Mutations in a nanobody modelled against a DUF4258 domain-containing protein

The target was a DUF4258 domain-containing protein from Thermodesulfobacteriota.

Target sequence: MIEEIRKKVKTGDYRLTLHAFERCVERDISPDELKEVIISGEIIESYPEDKYGPSCLIWGMTERGRILHVQCSLNPIWIITAYDPTLNPEEWDADFKRRQ

Starting nanobody, numbered sequentially along the chain: QVQLQESGGGLVQAGGSLRLSCAASGRNFSIYMMGWFRQAPGKEREFVTAITWSEDEENYADSVKGRFTISRDNAKNTAYLQMNSLKPEDTAVYYCAGAAEEVTRTGQLSFYWGQGTQVTVSS

Predicted starting complex, target first:
């Protein structure tokens, strides 16, 4: 699953929702950082019945060491949202991979 | 490279109107989305509005709904922000931001920013 997402993201076969654009620009998350997270990260949650169709939450670290969560749908790949989970540390475990 | 150029800022009295423009220029690019963000002194940047370039989808921050309207002219690669019923709390530097990709490089989506234009609303 994640390897198919990575392949499509590397070739530009994905879309960005308006919501994801808003969040990324507002929080200074670049398209390069989104790709870094998707390429090197791991799926930490799956949402088979999401309103965008099946989607997942990817945990990863940018080249500068920033932890991000990126939500992506599957077929087609939409980047639905992205955020820095360290801004809400009480909601996540020490690695920011599991909800508390 | 894509460049975004804002115009239309200035000083206006409360209740007045301004229209901002953001023109995109460059070679061999395709705009995906454009939006407006603002930052007042000592405050964080906040979303104002954004519009998709090929679909009829736009969104507005709650604080500007009913007063601000975003529009686009695809032939001119330009987005417009019509600001009506301006309030002193709308005072900020307004930034245009865009998501675009170069036509010859699939998968090279990038974000671009304008330089910002000052909007000052006096009471």
């Amino acid at each position: 699953m994640i390897e198919e997402i990575r392949k499509k993201v590397k070739t530009g076969d994905y879309r960005l929702t308006l919501h994801a654009f808003e969040r990324c620009v507002e929080r200074d998350i670049s398209p390069d950082e989104l790709k870094e997270v998707i390429i090197s990260g791991e799926i930490i949650e799956s949402y088979p019945e999401d309103k965008y169709g099946p989607s997942c939450l990817i945990w990863g670290m940018t080249e500068r060491g920033r932890i991000l969560h990126v939500q992506c749908s599957l077929n087609p790949i939409w980047i639905i949202t992205a955020y820095d989970p360290t801004l809400n540390p009480e909601e996540w475990d020490a690695d920011f991979k599991r909800r508390q | 490279q894509v460049q975004l150029q804002e115009s239309g800022g200035g000083l206006v009295q409360a209740g007045g109107s301004l229209r901002l423009s953001c023109a995109a220029s460059g070679r061999n690019f395709s705009i995906y989305m454009m939006g407006w963000f603002r930052q007042a002194p000592g405050k964080e940047r906040e979303f104002v509005t954004a519009i998709t370039w090929s679909e009829d989808e736009e969104n507005y921050a709650d604080s500007v709904k009913g007063r601000f309207t975003i529009s686009r002219d695809n032939a001119k690669n330009t987005a417009y922000l019509q600001m009506n019923s301006l309030k002193p709390e709308d005072t900020a530097v307004y930034y245009c931001a865009g998501a675009a990709e170069e036509v010859t490089r699939t998968g090279q989506l990038s974000f671009y920013w304008g330089q910002g234009t000052q909007v000052t609303v006096s009471s």

No affinities were measured, and all structures and binding outcomes described here are predictions.

The first mutant combined I51P in CDR2 with S110E in CDR3, where the original residues only grazed the target's Leu18 and Pro31, respectively. The pair was predicted to render the binder far less potent than the starting sequence, which remained the working design. Both new residues stayed peripheral, but the binder's Ala50 lost its packing against Phe21 and its Asn59 lost a hydrogen bond to Glu22, while framework Phe37 and Phe47 gained contacts. Proline may have distorted the CDR2 strand, although its effect was not separated from that of the glutamate.

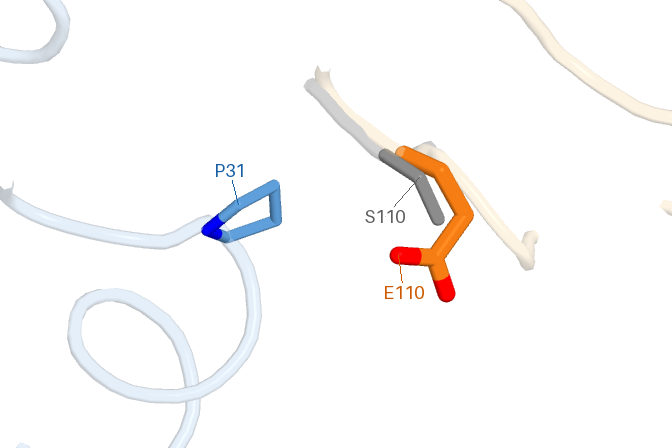
S110E near the target's Pro31, with the old side chain in gray, the new one in orange and target residues in blue. Here and below, any dashes link polar atoms that lie close in one sampled model; the discussion ignores those that don't recur across predictions.

E58Q and N59R altered adjacent CDR2 positions. Glu58 lay at the edge of the target's Leu18, and Asn59 hydrogen-bonded to its Glu22. With both mutations, predicted engagement was preserved, and the working design stayed unchanged. Arg59 formed a salt bridge with Glu22 and packed against Leu18, apparently exchanging one adequate polar contact for another.

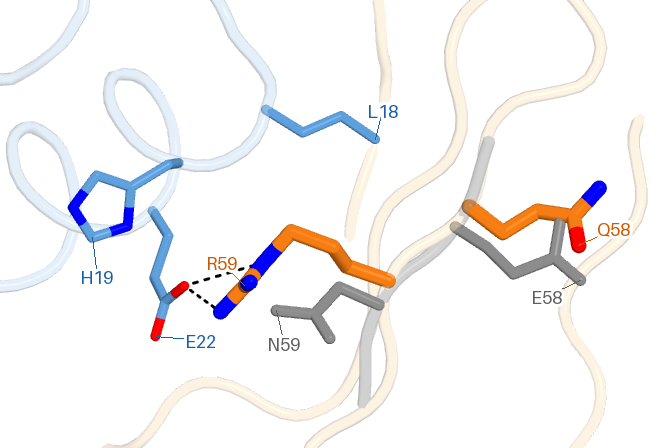
N59R and E58Q with the target's Leu18, His19 and Glu22.

A50L and T52V were also in CDR2, where Ala50 rested against the target's Leu18 and Phe21 and Thr52 brushed Leu18. Predicted binding was poorer, and the pair was dropped. Leu50 additionally reached Glu22 and Val52 packed on Leu18, but the binder's Phe47 lost its backbone hydrogen bond to Glu26. Extra bulk at position 50 may have displaced the binder from an already close fit.

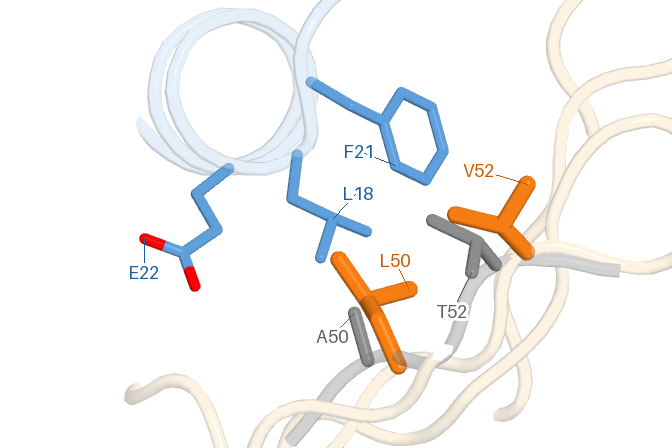
A50L and T52V with the target's Leu18, Phe21 and Glu22.

I51F in CDR2 and Q108W in CDR3 replaced residues in marginal contact with the target's Leu18 and Lys35. The modelled interaction was essentially unaffected, and neither mutation was kept. Both aromatic rings remained at the margin. Gains elsewhere, including a salt bridge from the binder's Glu44 to Arg27, may have offset the loss of its Tyr32 contacts with Arg15 and Leu16.

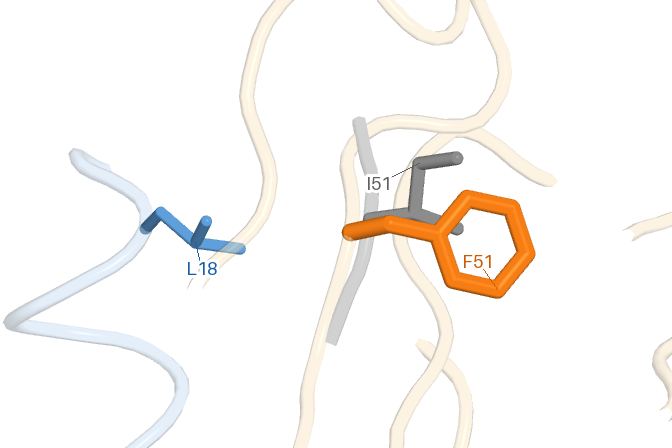
I51F beside the target's Leu18.

Y32F was paired with A50R. Tyr32 in CDR1 lay against the target's Arg15 and Leu16 and hydrogen-bonded to the Leu16 backbone, while Ala50 contacted Leu18 and Phe21. In the model, the pair appeared to impair binding severely, and it was discarded. No reliable bound arrangement emerged, so new contacts could not be assigned. Phenylalanine lacks the tyrosine hydroxyl, but forcing a long, charged arginine against two hydrophobic residues seemed the likelier cause, consistent with the earlier Leu50 mutant.

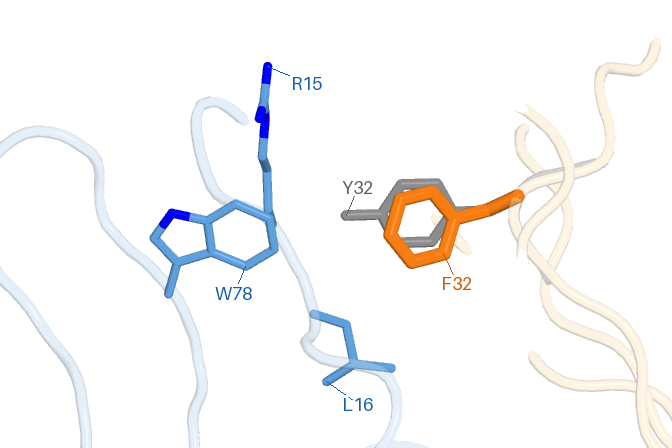
Y32F, laid onto the earlier design's pose, with the target's Arg15, Leu16 and Trp78.

A99Y enlarged a CDR3 residue that contacted the target's Phe21. It was predicted to leave the binder about equally potent and was not adopted. Tyr99 reached Leu16 as well as Phe21, but the binder's Tyr32 lost its hold on Leu16, suggesting that the two rings competed for one surface.

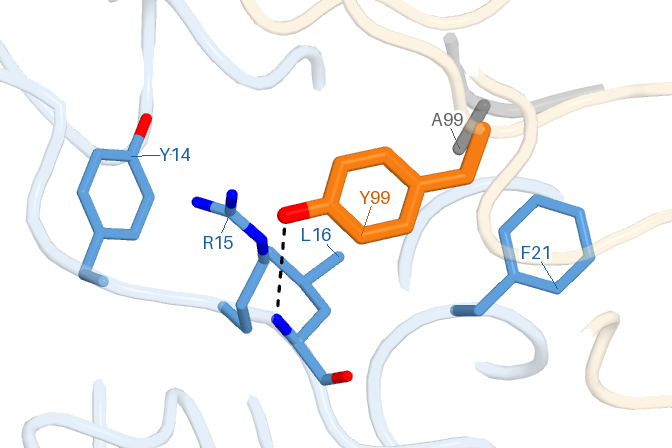
A99Y with the target's Tyr14, Arg15, Leu16 and Phe21.

Y32E and S54D introduced two acidic side chains. Tyr32 had engaged the target's Arg15 and Leu16, whereas Ser54 in CDR2 had no persistent partner. Predicted engagement was enhanced, and this mutant became the working design. Neither new residue made a stable contact in this model, so direct contacts did not explain the gain. Attraction to the nearby, positively charged Arg15 was one possibility.

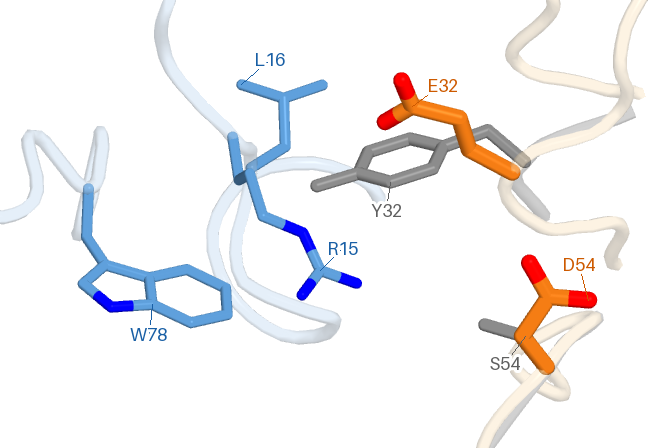
Y32E and S54D with the target's Arg15, Leu16 and Trp78.

F111G removed a CDR3 ring that packed against the target's Leu16, Phe21, Cys24, Val25, Ser30 and Pro31. Binding was predicted to be much poorer, and Phe111 was retained. Glycine kept only a faint contact with Pro31, and the binder's Phe37 and Phe47 lost interactions with Glu26. The ring probably filled a hydrophobic hollow and helped seat the neighboring framework.

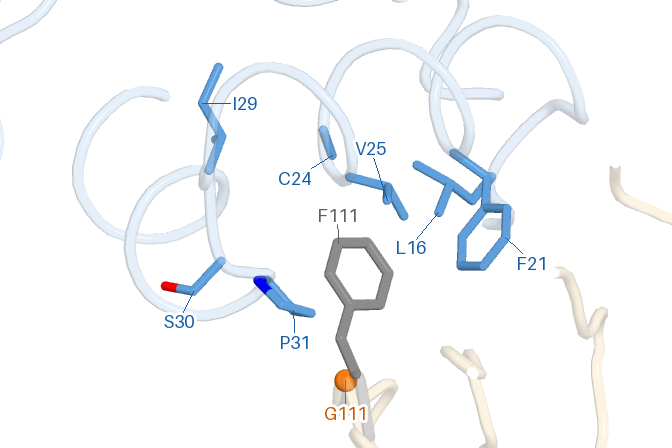
F111G with the target's Leu16, Phe21, Cys24, Val25, Ile29, Ser30 and Pro31.

M33H in CDR1 was combined with G107K in CDR3. In the working design, Met33 lay against the target's Leu16, Leu18 and Phe21, and Gly107 just reached Gly12. The modelled interaction benefited, and both mutations were carried forward. His33 kept the packing on Leu18 and Phe21 and added a hydrogen bond to the Leu16 backbone. The binder's Glu32 also bonded to that backbone and settled against Arg15, while Lys107 only skirted Thr11 and Gly12. A ring able both to pack and to hydrogen-bond plausibly suited this site, although neither mutation was tested alone.

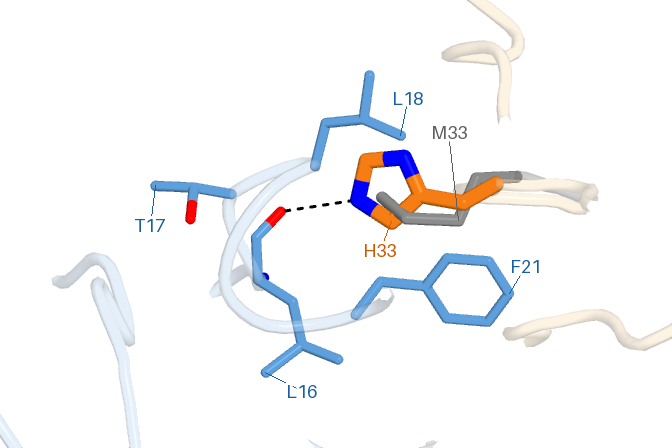
M33H with the target's Leu16, Thr17, Leu18 and Phe21.

T52I and L109K changed Thr52, now packed on the target's Leu18, and CDR3 Leu109, which contacted Tyr14, Leu16 and Pro31. The pair appeared to leave modelled binding unaffected and was set aside. Ile52 kept the Leu18 contact. Lys109 gave up Leu16 but packed on Tyr14 and Pro31 and hydrogen-bonded to the Tyr14 backbone, while the binder's Glu32 lost its contacts with Arg15 and Leu16. The long hydrocarbon stem of lysine probably stood in for part of the leucine.

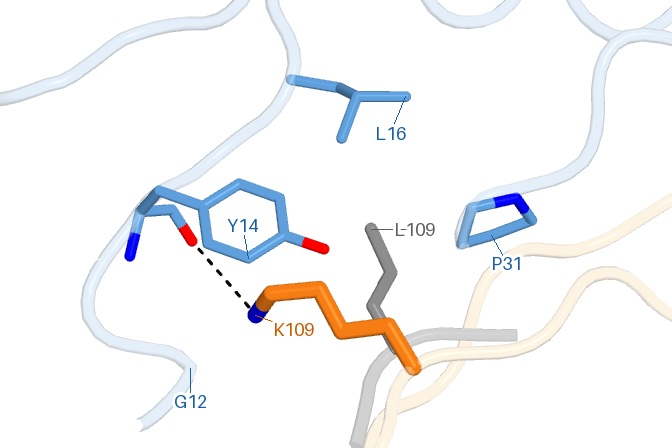
L109K with the target's Gly12, Tyr14, Leu16 and Pro31.

L109D replaced the same leucine, between the target's Tyr14, Leu16 and Pro31. It was predicted to make the binder far less potent and was not kept. Asp109 scarcely reached Tyr14 and Pro31, and the binder's Glu32 lost its hydrogen bond to Leu16. Unlike lysine, aspartate probably offered too little nonpolar surface and held its charge too close to the hydrophobic patch.

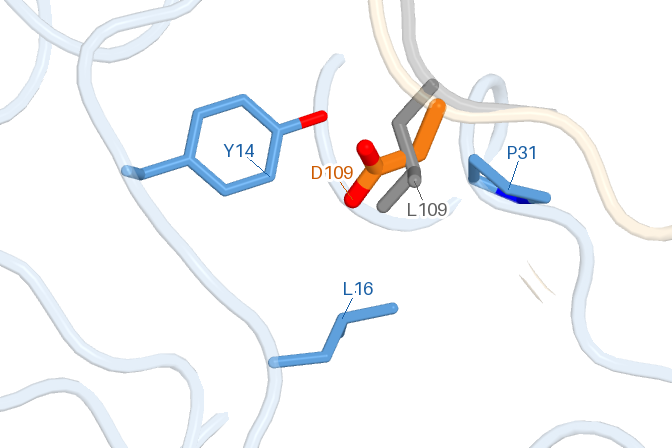
L109D with the target's Tyr14, Leu16 and Pro31.

E101W changed a CDR3 glutamate that lightly touched the target's Gly12 and Tyr14. Predicted engagement was enhanced, and the mutation entered the working design. Trp101 packed against both residues, and the binder's His33 gained packing on Leu16 and Thr17 and a hydrogen bond to the Thr17 backbone. The broad indole ring likely covered this loop better than a carboxylate could, helped by the absence of a side chain on Gly12.

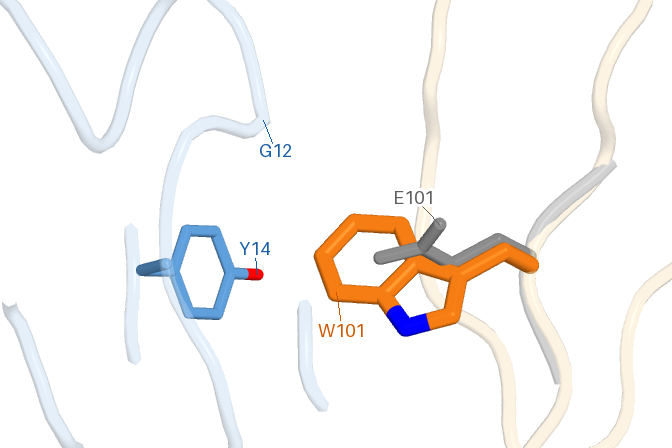
E101W with the target's Gly12 and Tyr14.

T52D and K107R replaced the threonine against the target's Leu18 and the lysine near its Thr11 and Gly12. Predicted binding was comparable, so the working design stood. Arg107 hydrogen-bonded to the Gly12 backbone, whereas Asp52 only grazed Arg15 and Leu18. The new bond and the reduced packing may have cancelled, or both may have mattered little.

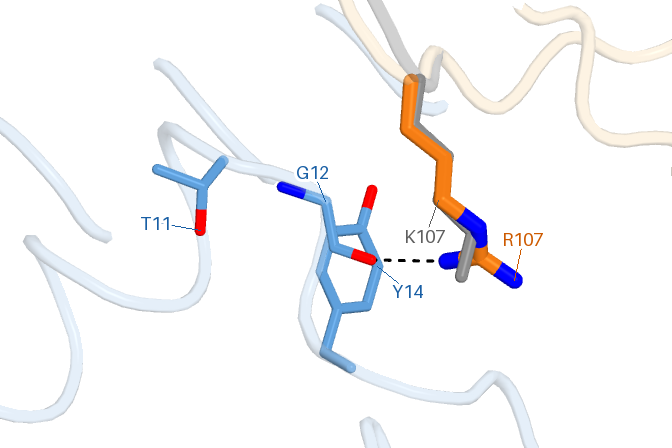
K107R with the target's Thr11, Gly12 and Tyr14.

T106I altered a CDR3 residue with no lasting target contact. The modelled interaction was unaffected, and the mutation was not taken up. Ile106 also found no partner, so its added hydrophobic surface presumably went unused.

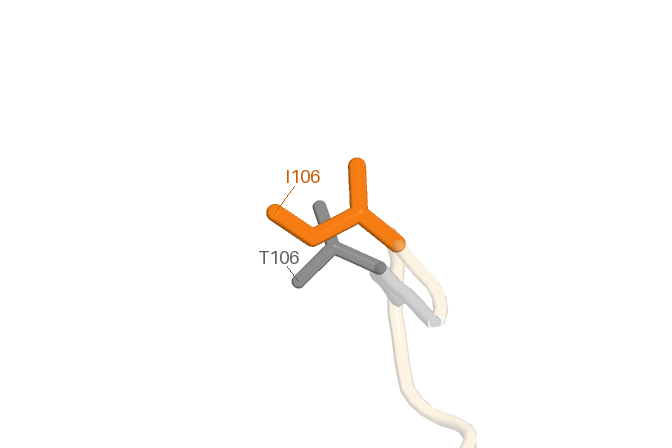
T106I, with no target residue close enough to be drawn.

T52D was then paired with K107P, again changing residues next to the target's Leu18 and its Thr11 and Gly12. Binding appeared unchanged in the model, and neither mutation was retained. Asp52 and Pro107 touched those residues only lightly. Tolerance of proline suggested that the lysine's charge contributed little, which pointed toward His33 as the source of the earlier gain.

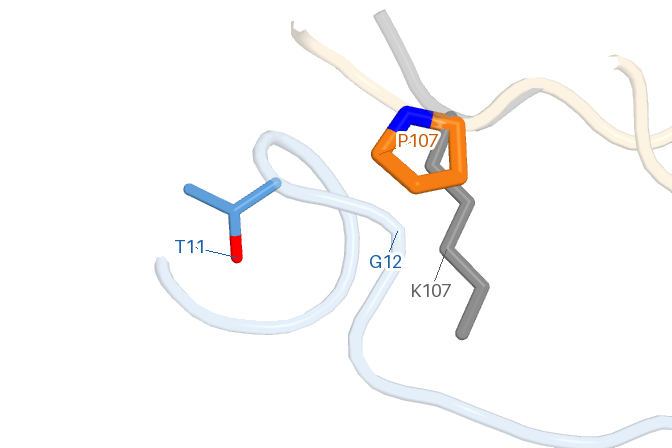
K107P with the target's Thr11 and Gly12.

Q108K replaced a CDR3 glutamine that had no regular partner in the working design. The mutant was predicted to be about equally potent and was not adopted. Lys108 formed a salt bridge with the target's Asp32, but such pairs at an exposed rim often gain little over their interactions with water.

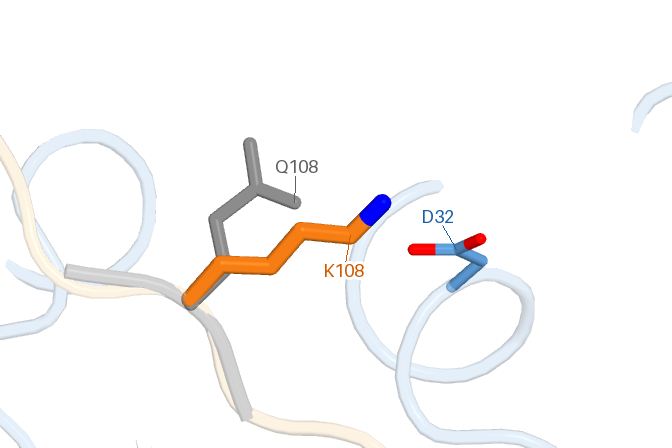
Q108K with the target's Asp32.

T52D and T106I together changed the threonine on the target's Leu18 and the unengaged one in CDR3. Predicted engagement was preserved, leaving the working design as it was. Asp52 brushed Arg15 and Leu18, Ile106 just reached Lys10, and the binder's Phe111 lost its Ser30 contact. These shifts were apparently too peripheral to matter.

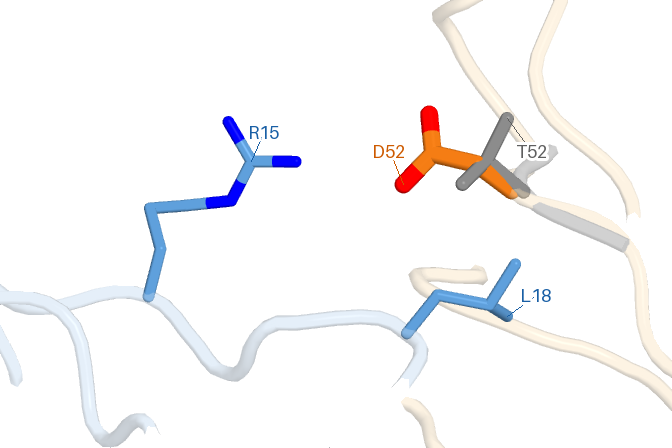
T52D with the target's Arg15 and Leu18.

A100V and K107P were both in CDR3, where Ala100 made no sustained contact and Lys107 bordered the target's Thr11 and Gly12. Predicted binding was comparable, and the pair was not carried forward. Val100 remained unengaged and Pro107 marginal. The binder's Thr106 gained packing on Thr11, suggesting that this stretch could adjust with little consequence.

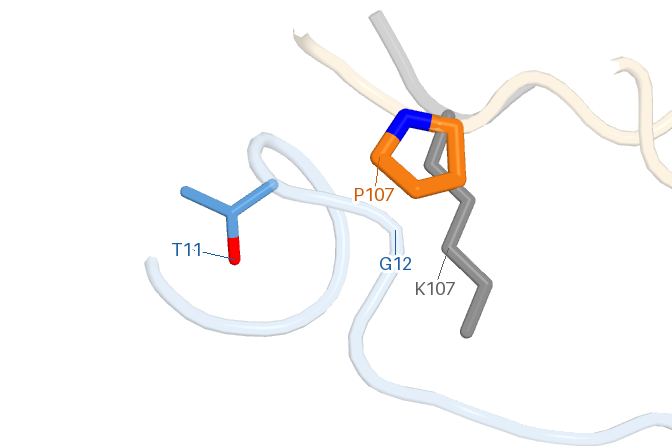
K107P beside the target's Thr11 and Gly12.

T52D and E58T changed two CDR2 residues, the first packed against the target's Leu18 and the second at its edge. The modelled interaction was unaffected, and the working design was kept. Asp52 made slight contact with Arg15 and Leu18, and Thr58 with Leu18. The binder's Phe47 lost its backbone hydrogen bond to Glu26, so loss of that bond alone probably did not explain the poorer Leu50 mutant.

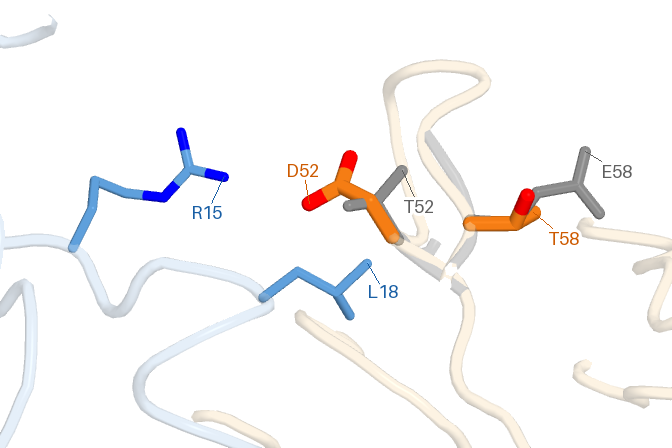
T52D and E58T with the target's Arg15 and Leu18.

The best design overall carried Y32E, M33H, S54D, E101W and G107K and was predicted to bind far better than the starting nanobody. In its confidently modelled interface, Glu32 and Asp54 both formed salt bridges with the target's Arg15, supporting an electrostatic reading of their earlier benefit.

Final sequence: QVQLQESGGGLVQAGGSLRLSCAASGRNFSIEHMGWFRQAPGKEREFVTAITWDEDEENYADSVKGRFTISRDNAKNTAYLQMNSLKPEDTAVYYCAGAAWEVTRTKQLSFYWGQGTQVTVSS

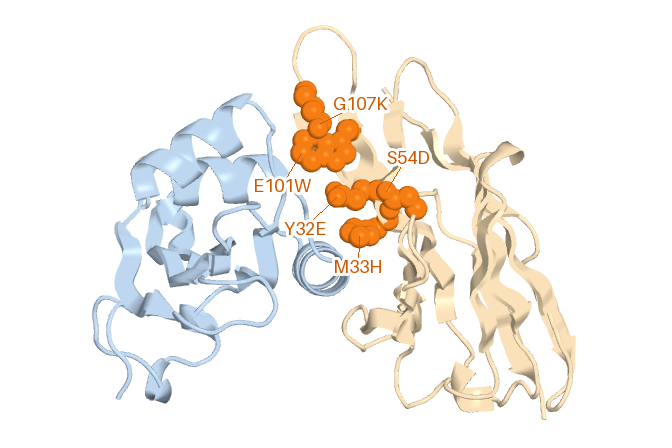
The final complex, with the target in pale blue, the binder in pale orange and side chains that differ from the start as orange spheres.

Overall, the predictions favored a hydrophobic core with polar partners along the target's Arg15 to Thr17 loop. The core needed a large nonpolar side chain at binder position 111, where phenylalanine spanned the surface from Leu16 to Pro31, and a substantial hydrocarbon portion at 109, supplied by leucine or lysine. Tryptophan at 101 extended the packing to the target's Gly12 and Tyr14. Framework Phe37, Arg45, Phe47 and Trp113 contacted its Glu22, Val25 and Glu26 but were never varied. Along the loop, the models favored histidine at binder position 33 for backbone hydrogen bonds and acidic residues at 32 and 54 facing Arg15, although these arrived in paired mutations.

The predictions disfavored removing the ring at binder position 111 or placing aspartate at 109. They also argued against enlarging Ala50 or putting proline at 51, though neither change was isolated. Substitutions at 52, 58 and 106 to 108 generally offered little once the core and loop contacts were in place, even when they added a hydrogen bond or salt bridge.